# Fitting a minibinder to a PadR family regulator

The surface this minibinder covers is mostly helical, with aromatic and aliphatic side chains bordered by charged ones and an N-terminal loop alongside. It belongs to a PadR family transcriptional regulator from Syntrophoarchaeum, possibly represented by a single domain. All structures and outcomes here are computed, not measured.

Target sequence: MRMPSGFFKFHTLRLLNERPMYGYEIIREIERKTEKKPSQGSIYPILHELEEKGFVEATWHVVEKGPSRKYYHITDKGREEFERAKQKLTEVFNALFD

Starting binder, with 82 residues and three helices: MSEFTEEEVQKLKNDILHGALVTGHLILMKLFDNGLLEKPTRRKRQKFYRLFRELIDENEGNGQDVSEVRDYLEYVMAVDAQ

The predicted pose of the binder on its target:
């Protein structure tokens, strides 16, 4: 079953709420924690959309060895939306644990 | 001029919310499959599906494309009905 794109959007914000990450780390961590691997063709457009709409921001990290890489940070706007989604999840979850 | 409207931002917010609910469903199934949680009763499972569908319907009524998440919900409900 293919995951809806919102699944990867939510998990991108969840991970960045924990700490900043490079794009390749986000892919690896989503797969590790959910067992669902986003393709590069899906995750990088998601990061682009989140950045354009102000939910994340990126800086370029210059490294001594290898190419510069985008390093993503959640913004206050992104954190607020993650908390809103988490709150809704909690409300719906109560239907299964009451 | 900005290329993003309030509607496009709201669509992204709704996508994230749908993703949270998909995640919740997957977590419950994993906990159940691993024996860490009793299988929720049929009534509780049906309530979860109803609340999820109500959110999807609201977003569709607001003009959003919900086809991906609706397909997901209908698939998991069909599997549960077997």
């Amino acid at each position: 079953m293919r995951m809806p794109s919102g699944f990867f959007k939510f998990h991108t914000l969840r991970l960045l709420n924990e700490r900043p990450m490079y794009g390749y780390e986000i892919i690896r961590e989503i797969e590790r924690k959910t067992e669902k691997k986003p393709s590069q063709g899906s995750i990088y457009p998601i990061l682009h959309e989140l950045e354009e709409k102000g939910f994340v921001e990126a800086t370029w990290h210059v490294v001594e060895k290898g190419p510069s890489r985008k390093y993503y940070h959640i913004t206050d706007k992104g954190r607020e939306e993650f908390e809103r989604a988490k709150q809704k999840l909690t409300e719906v979850f109560n239907a299964l644990f009451d | 001029m900005s290329e993003f409207t309030e509607e496009e931002v709201q669509k992204l917010k709704n996508d994230i919310l749908h993703g949270a609910l998909v995640t919740g469903h997957l977590i419950l199934m994993k906990l159940f499959d691993n024996g860490l949680l009793e299988k929720p009763t049929r009534r509780k499972r049906q309530k979860f599906y109803r609340l999820f569908r109500e959110l999807i319907d609201e977003n569709e009524g607001n003009g959003q494309d919900v086809s991906e998440v609706r397909d997901y919900l209908e698939y998991v409900m069909a599997v549960d009905a077997q």

Each mutant is built from the running best, initially this starting binder, and compared with it.

## The two ends of the target chain

Problem. Binder K44, in helix 2, rests against target L96. Binder E68, in helix 3, touches target P4 and hydrogen-bonds to the backbone and side chain of S5. Does K44G with E68A raise predicted binding?

Solution. It doesn't; it lowers it. G44 only grazes target A95 and L96, while A68 keeps P4 but loses the hydrogen bonds. Glycine may also loosen the helix, so either mutation could be responsible.

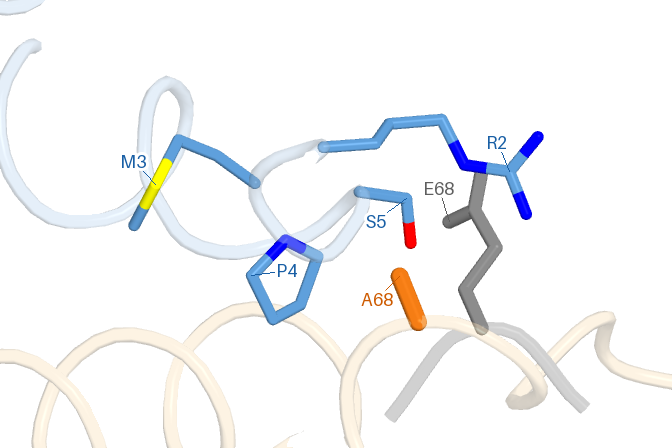
E68A beside target R2, M3, P4 and S5, with the old side chain gray, the new one orange and target residues blue. Throughout, dashed lines are the polar contacts of just the one model drawn; the text counts only contacts that most of the models share.

Problem. Binder K44 lies against target L96. Is K44Q expected to keep, gain or lose binding?

Solution. It is likely to keep it. Q44 meets target F97 instead, and binder L28 loses target F93. Glutamine's methylenes may substitute adequately for lysine's. The running best is unchanged.

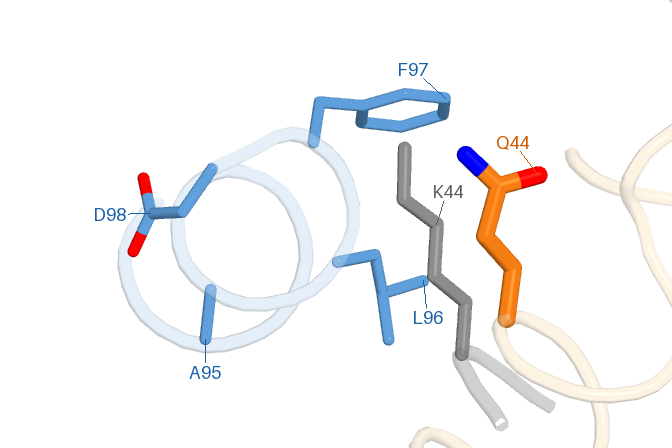
K44Q beside target A95, L96, F97 and D98.

Problem. Binder L21, in helix 1, contacts target L89 and V92. In which direction does L21K push predicted binding?

Solution. Sharply downward. The mutant cannot be placed reliably on the target, so its contacts are unknown. A plausible cause is the cost of putting a charge in nonpolar surroundings.

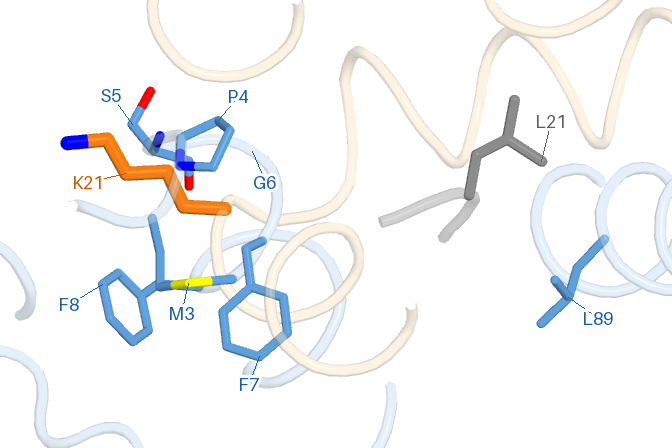
L21K overlaid on the earlier design's pose, with target M3 through F8 and L89.

## Helix 3 and the target's N-terminal loop

Problem. Binder Y72, in helix 3, lies against target M1 and P4. Is Y72S a help, a hindrance or neither for predicted binding?

Solution. A hindrance. S72 keeps P4 but loses M1. Binder L26 loses target F7, and binder E68 loses P4 and its bond to the S5 backbone, although binder Y75 gains target M3. Serine may be too small to support the loop.

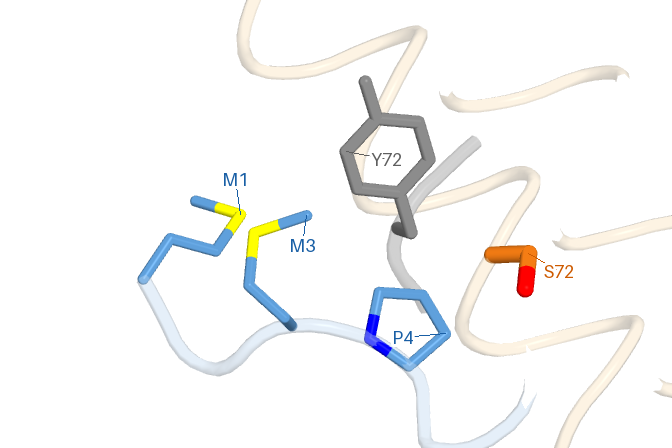
Y72S beside target M1, M3 and P4.

Problem. Binder L51, in helix 2, grazes target A95, while binder E68 touches target P4 and hydrogen-bonds to S5. Does L51V with E68K raise modelled binding?

Solution. No, it lowers it. V51 brushes target V92, and K68 keeps P4 without bonding to S5. Lysine cannot accept hydrogen bonds as glutamate does, which may matter, but the two mutations' effects cannot be separated.

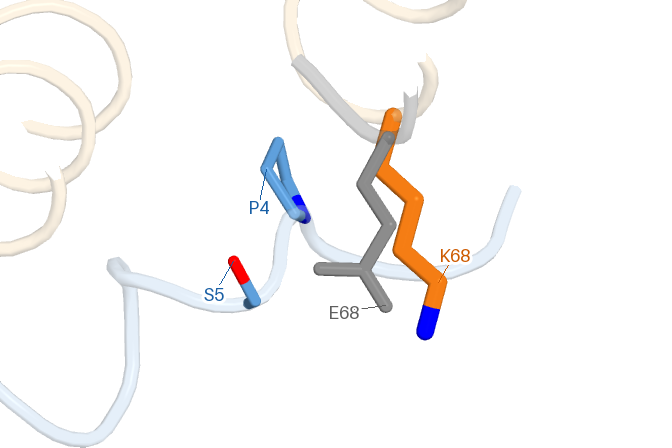
E68K beside target P4 and S5.

Problem. Binder Y72 contacts target M1 and P4. Should we expect Y72T to keep, gain or lose binding?

Solution. It is likely to lose binding. T72 retains only P4. Binder A20 and V22 lose target A85 and F7 respectively, though binder K47 gains a salt bridge to target D98. Threonine, like serine, probably lacks the ring's reach.

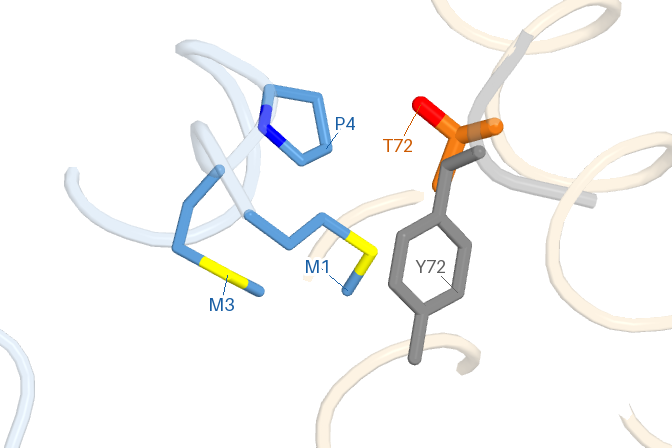
Y72T beside target M1, M3 and P4.

Problem. Binder E3, in helix 1, has no lasting target contact, whereas binder E68 engages target P4 and S5. Which way does E3R with E68Y push predicted binding?

Solution. Downward. R3 stays unengaged, Y68 trades P4 and S5 for packing and a hydrogen bond with target R2, and binder L21 loses target L89. Each E68 replacement forfeits the S5 bonds, which suggests they matter in this pose, but each comes with a second mutation.

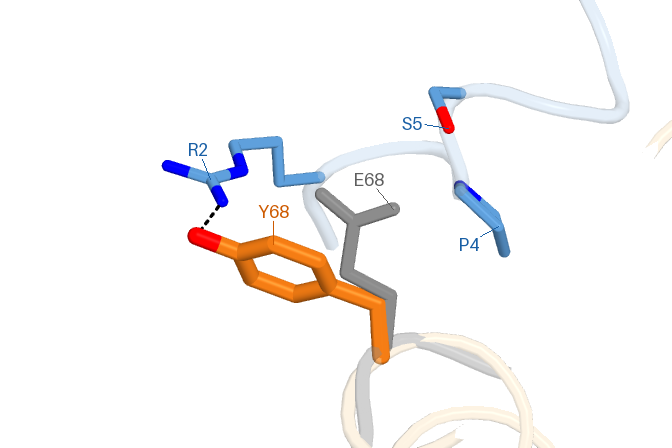
E68Y beside target R2, P4 and S5.

## Helix 2 and the target's last helix

Problem. Binder I27, in helix 1, makes no consistent target contact, and binder K47, in helix 2, touches target A95. What is your verdict on I27V with K47R: help, hindrance or neither?

Solution. Neither, by prediction. V27 remains unengaged, and R47 exchanges A95 for a salt bridge with target D98, perhaps an even trade. The starting binder is still the running best.

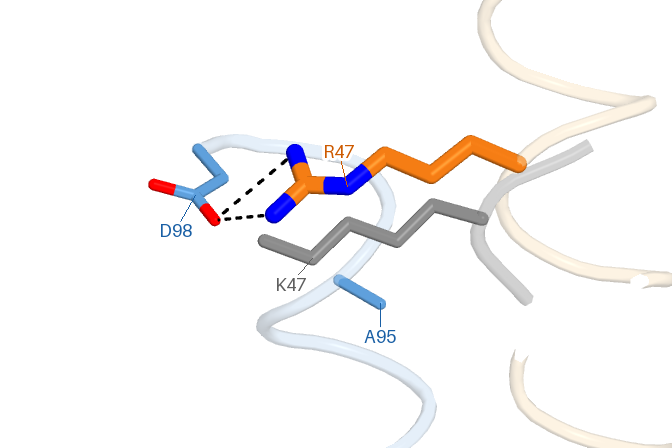
K47R beside target A95 and D98.

Problem. Binder L51 only brushes target A95. Does L51E raise predicted binding?

Solution. It does, by a large margin, and L51E is carried forward. E51 has no persistent target contact, and binder L21 loses target L89 and V92, so the contacts do not explain the gain. Replacing a little-used nonpolar side chain with a charged one may favor a different seating of the binder.

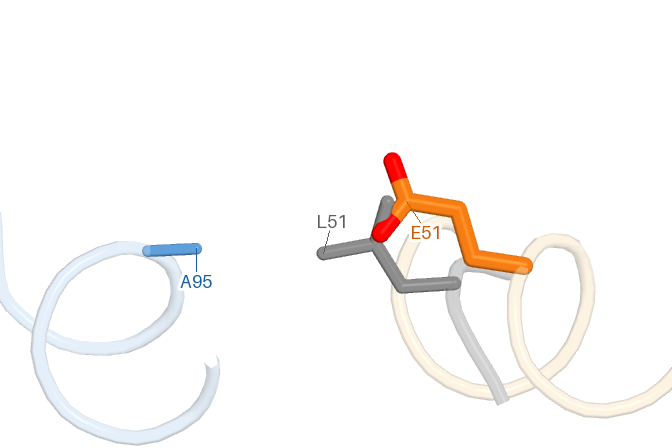
L51E beside target A95.

## Helix 1, the following loop and the target's aromatic residues

Problem. In helix 1 of the running best, binder F4 no longer has a stable target contact, and binder V22 touches target F7. Is F4S with V22I expected to keep, gain or lose binding?

Solution. It is likely to gain binding, and both mutations are carried forward. S4 stays unengaged, while I22 reaches target P4 as well as F7. Binder L28 gains target L96 and binder Y72 gains target M3; binder P40 loses target F97 and binder K44 loses L96. Isoleucine's extra carbon may fill a gap, but neither mutation is tested alone.

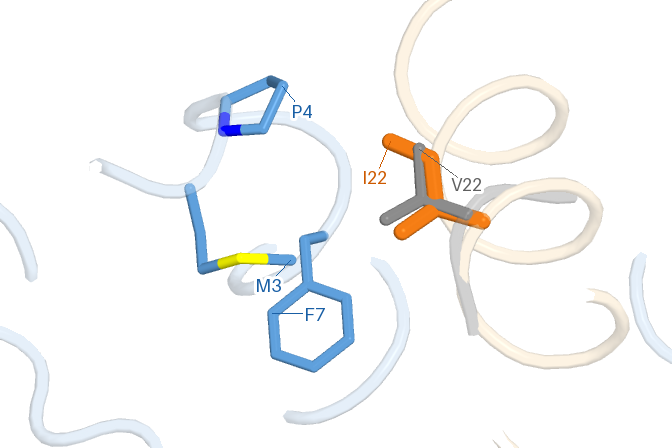
V22I beside target M3, P4 and F7.

Problem. Binder P40, in the loop between helices 1 and 2, rests on target L96. In which direction does P40F move computed binding?

Solution. Upward, and P40F joins the running best. F40 covers both L96 and F97, suggesting that a large ring suits this nonpolar helix end. Elsewhere, binder E8 gains target K53, binder H18 gains target P4, and binder D15 nears the like-charged target E49. Binder T23 loses packing with target F10 and H11, and binder L28 loses target F93.

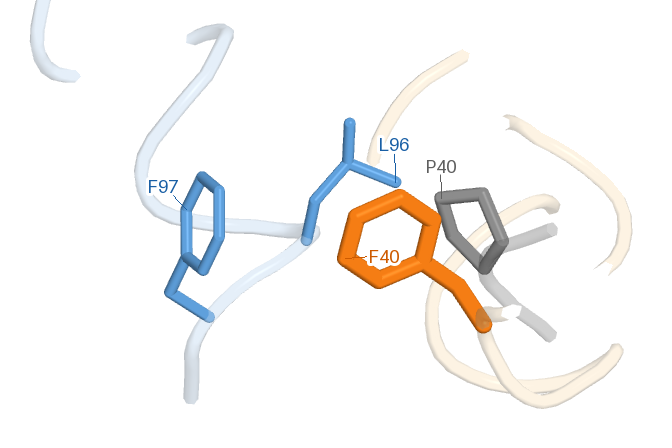
P40F beside target L96 and F97, with the old binder overlaid on the new pose.

Problem. Binder I27 now contacts target F93. Does I27V help predicted binding, hinder it or do neither?

Solution. Neither, really, so I27 stays. V27 still reaches F93, although binder L55 loses target K88. The smaller branched side chain apparently supplies enough nonpolar surface.

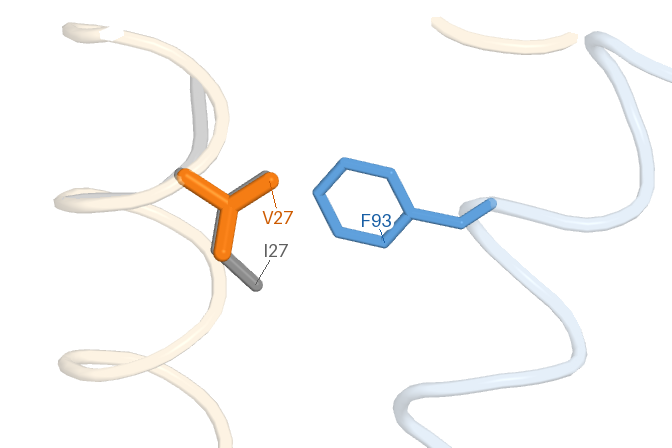
I27V beside target F93.

## Polar contacts along helices 1 and 2

Problem. Binder K47 touches target A95 and now forms a salt bridge with D98. Does K47S raise predicted binding?

Solution. It doesn't; predicted binding is flat, and K47 stays. S47 only skims A95, and the bridge is gone. An ion pair at the end of the target chain may add little because water competes for both charges.

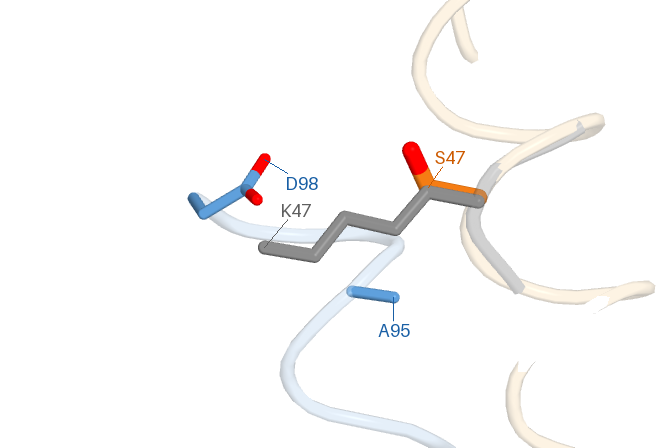
K47S beside target A95 and D98.

Problem. Binder T23, in helix 1, hydrogen-bonds to target H11 and touches L89. Would you expect T23S to keep, gain or lose binding?

Solution. It is likely to keep it. S23 preserves the H11 bond but loses L89, suggesting that threonine's methyl is dispensable. Both residues have a hydroxyl, so the need for that group is untested. T23 stays.

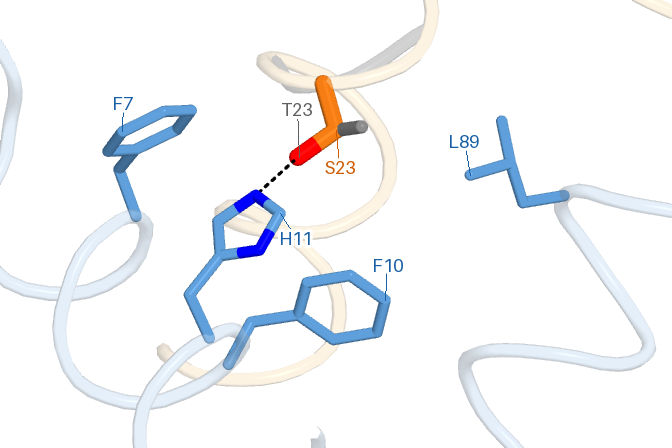
T23S beside target F7, F10, H11 and L89.

Problem. Binder E8, in helix 1, lies against target K53, and binder E58, in helix 2, against target K88, each forming a salt bridge. Where does E8D with E58N push modelled binding?

Solution. Nowhere; it stays about level, and neither mutation is kept. D8 touches K53 without a bridge, N58 has no regular target contact, and binder L55 loses K88. These bridges probably contribute little, unless the mutations offset each other.

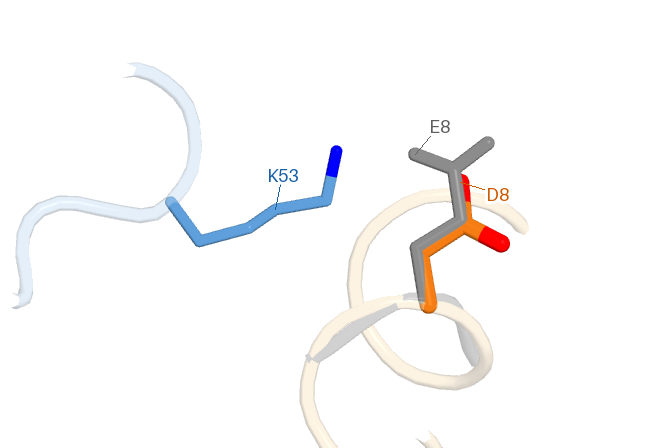
E8D beside target K53.

Problem. Binder L17, in helix 1, contacts target A85 and K88, while binder K47 touches target A95 and pairs with D98. Is L17Y with K47L a help, a hindrance or neither?

Solution. Neither, as predicted binding goes, and the running best stands. Y17 keeps A85 and K88, adds target R84 and hydrogen-bonds to E81. L47 keeps A95 but loses the bridge. Since K47S is also neutral, tyrosine's extra contacts may simply bring little benefit.

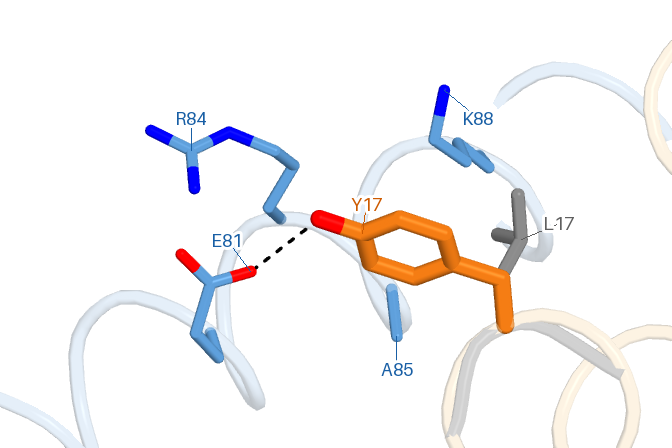
L17Y beside target E81, R84, A85 and K88.

## The whole interface

The overall best design carries F4S, V22I, P40F and L51E. It is predicted to bind far better than the start, with a confidently modelled interface.

Final sequence: MSESTEEEVQKLKNDILHGALITGHLILMKLFDNGLLEKFTRRKRQKFYREFRELIDENEGNGQDVSEVRDYLEYVMAVDAQ

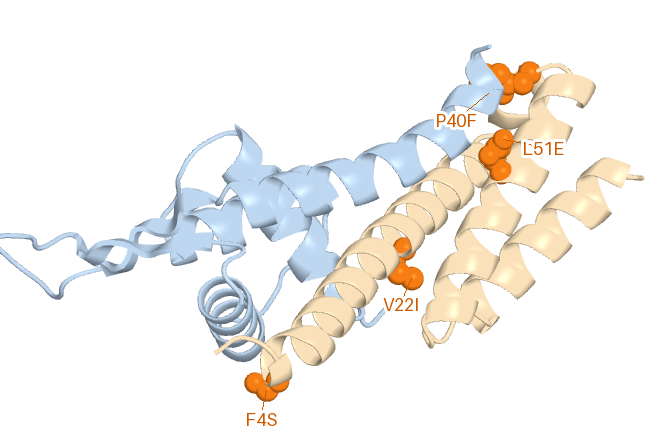
The final complex, with the target pale blue, the binder pale orange and side chains that differ from the start as orange spheres.

The predictions favor broad nonpolar coverage. In helix 1, binder L12, I16 and A20 cover the patch around target F10, L13 and F55. In helix 2, binder F48 and F52 meet target V92 and F93. These positions are never mutated, so their importance is inferred from structure alone.

Among the mutated binder positions, the predictions favor phenylalanine at 40, against target L96 and F97, and isoleucine at 22, against target P4 and F7, tested only alongside serine at 4. They strongly favor glutamate over leucine at 51. It touches target V92 in the final complex, though the reason for its benefit remains unclear.

Binder position 27 accepts isoleucine or valine, and 23 accepts threonine or serine. The salt bridges from binder positions 8, 47 and 58 appear optional.

The warnings all come from the starting pose. There, the predictions favor keeping glutamate at binder position 68 and avoiding glycine at 44, though both lessons rest on paired mutations. They argue more directly against shrinking binder Y72 to a small polar residue, and most strongly against lysine in place of binder L21.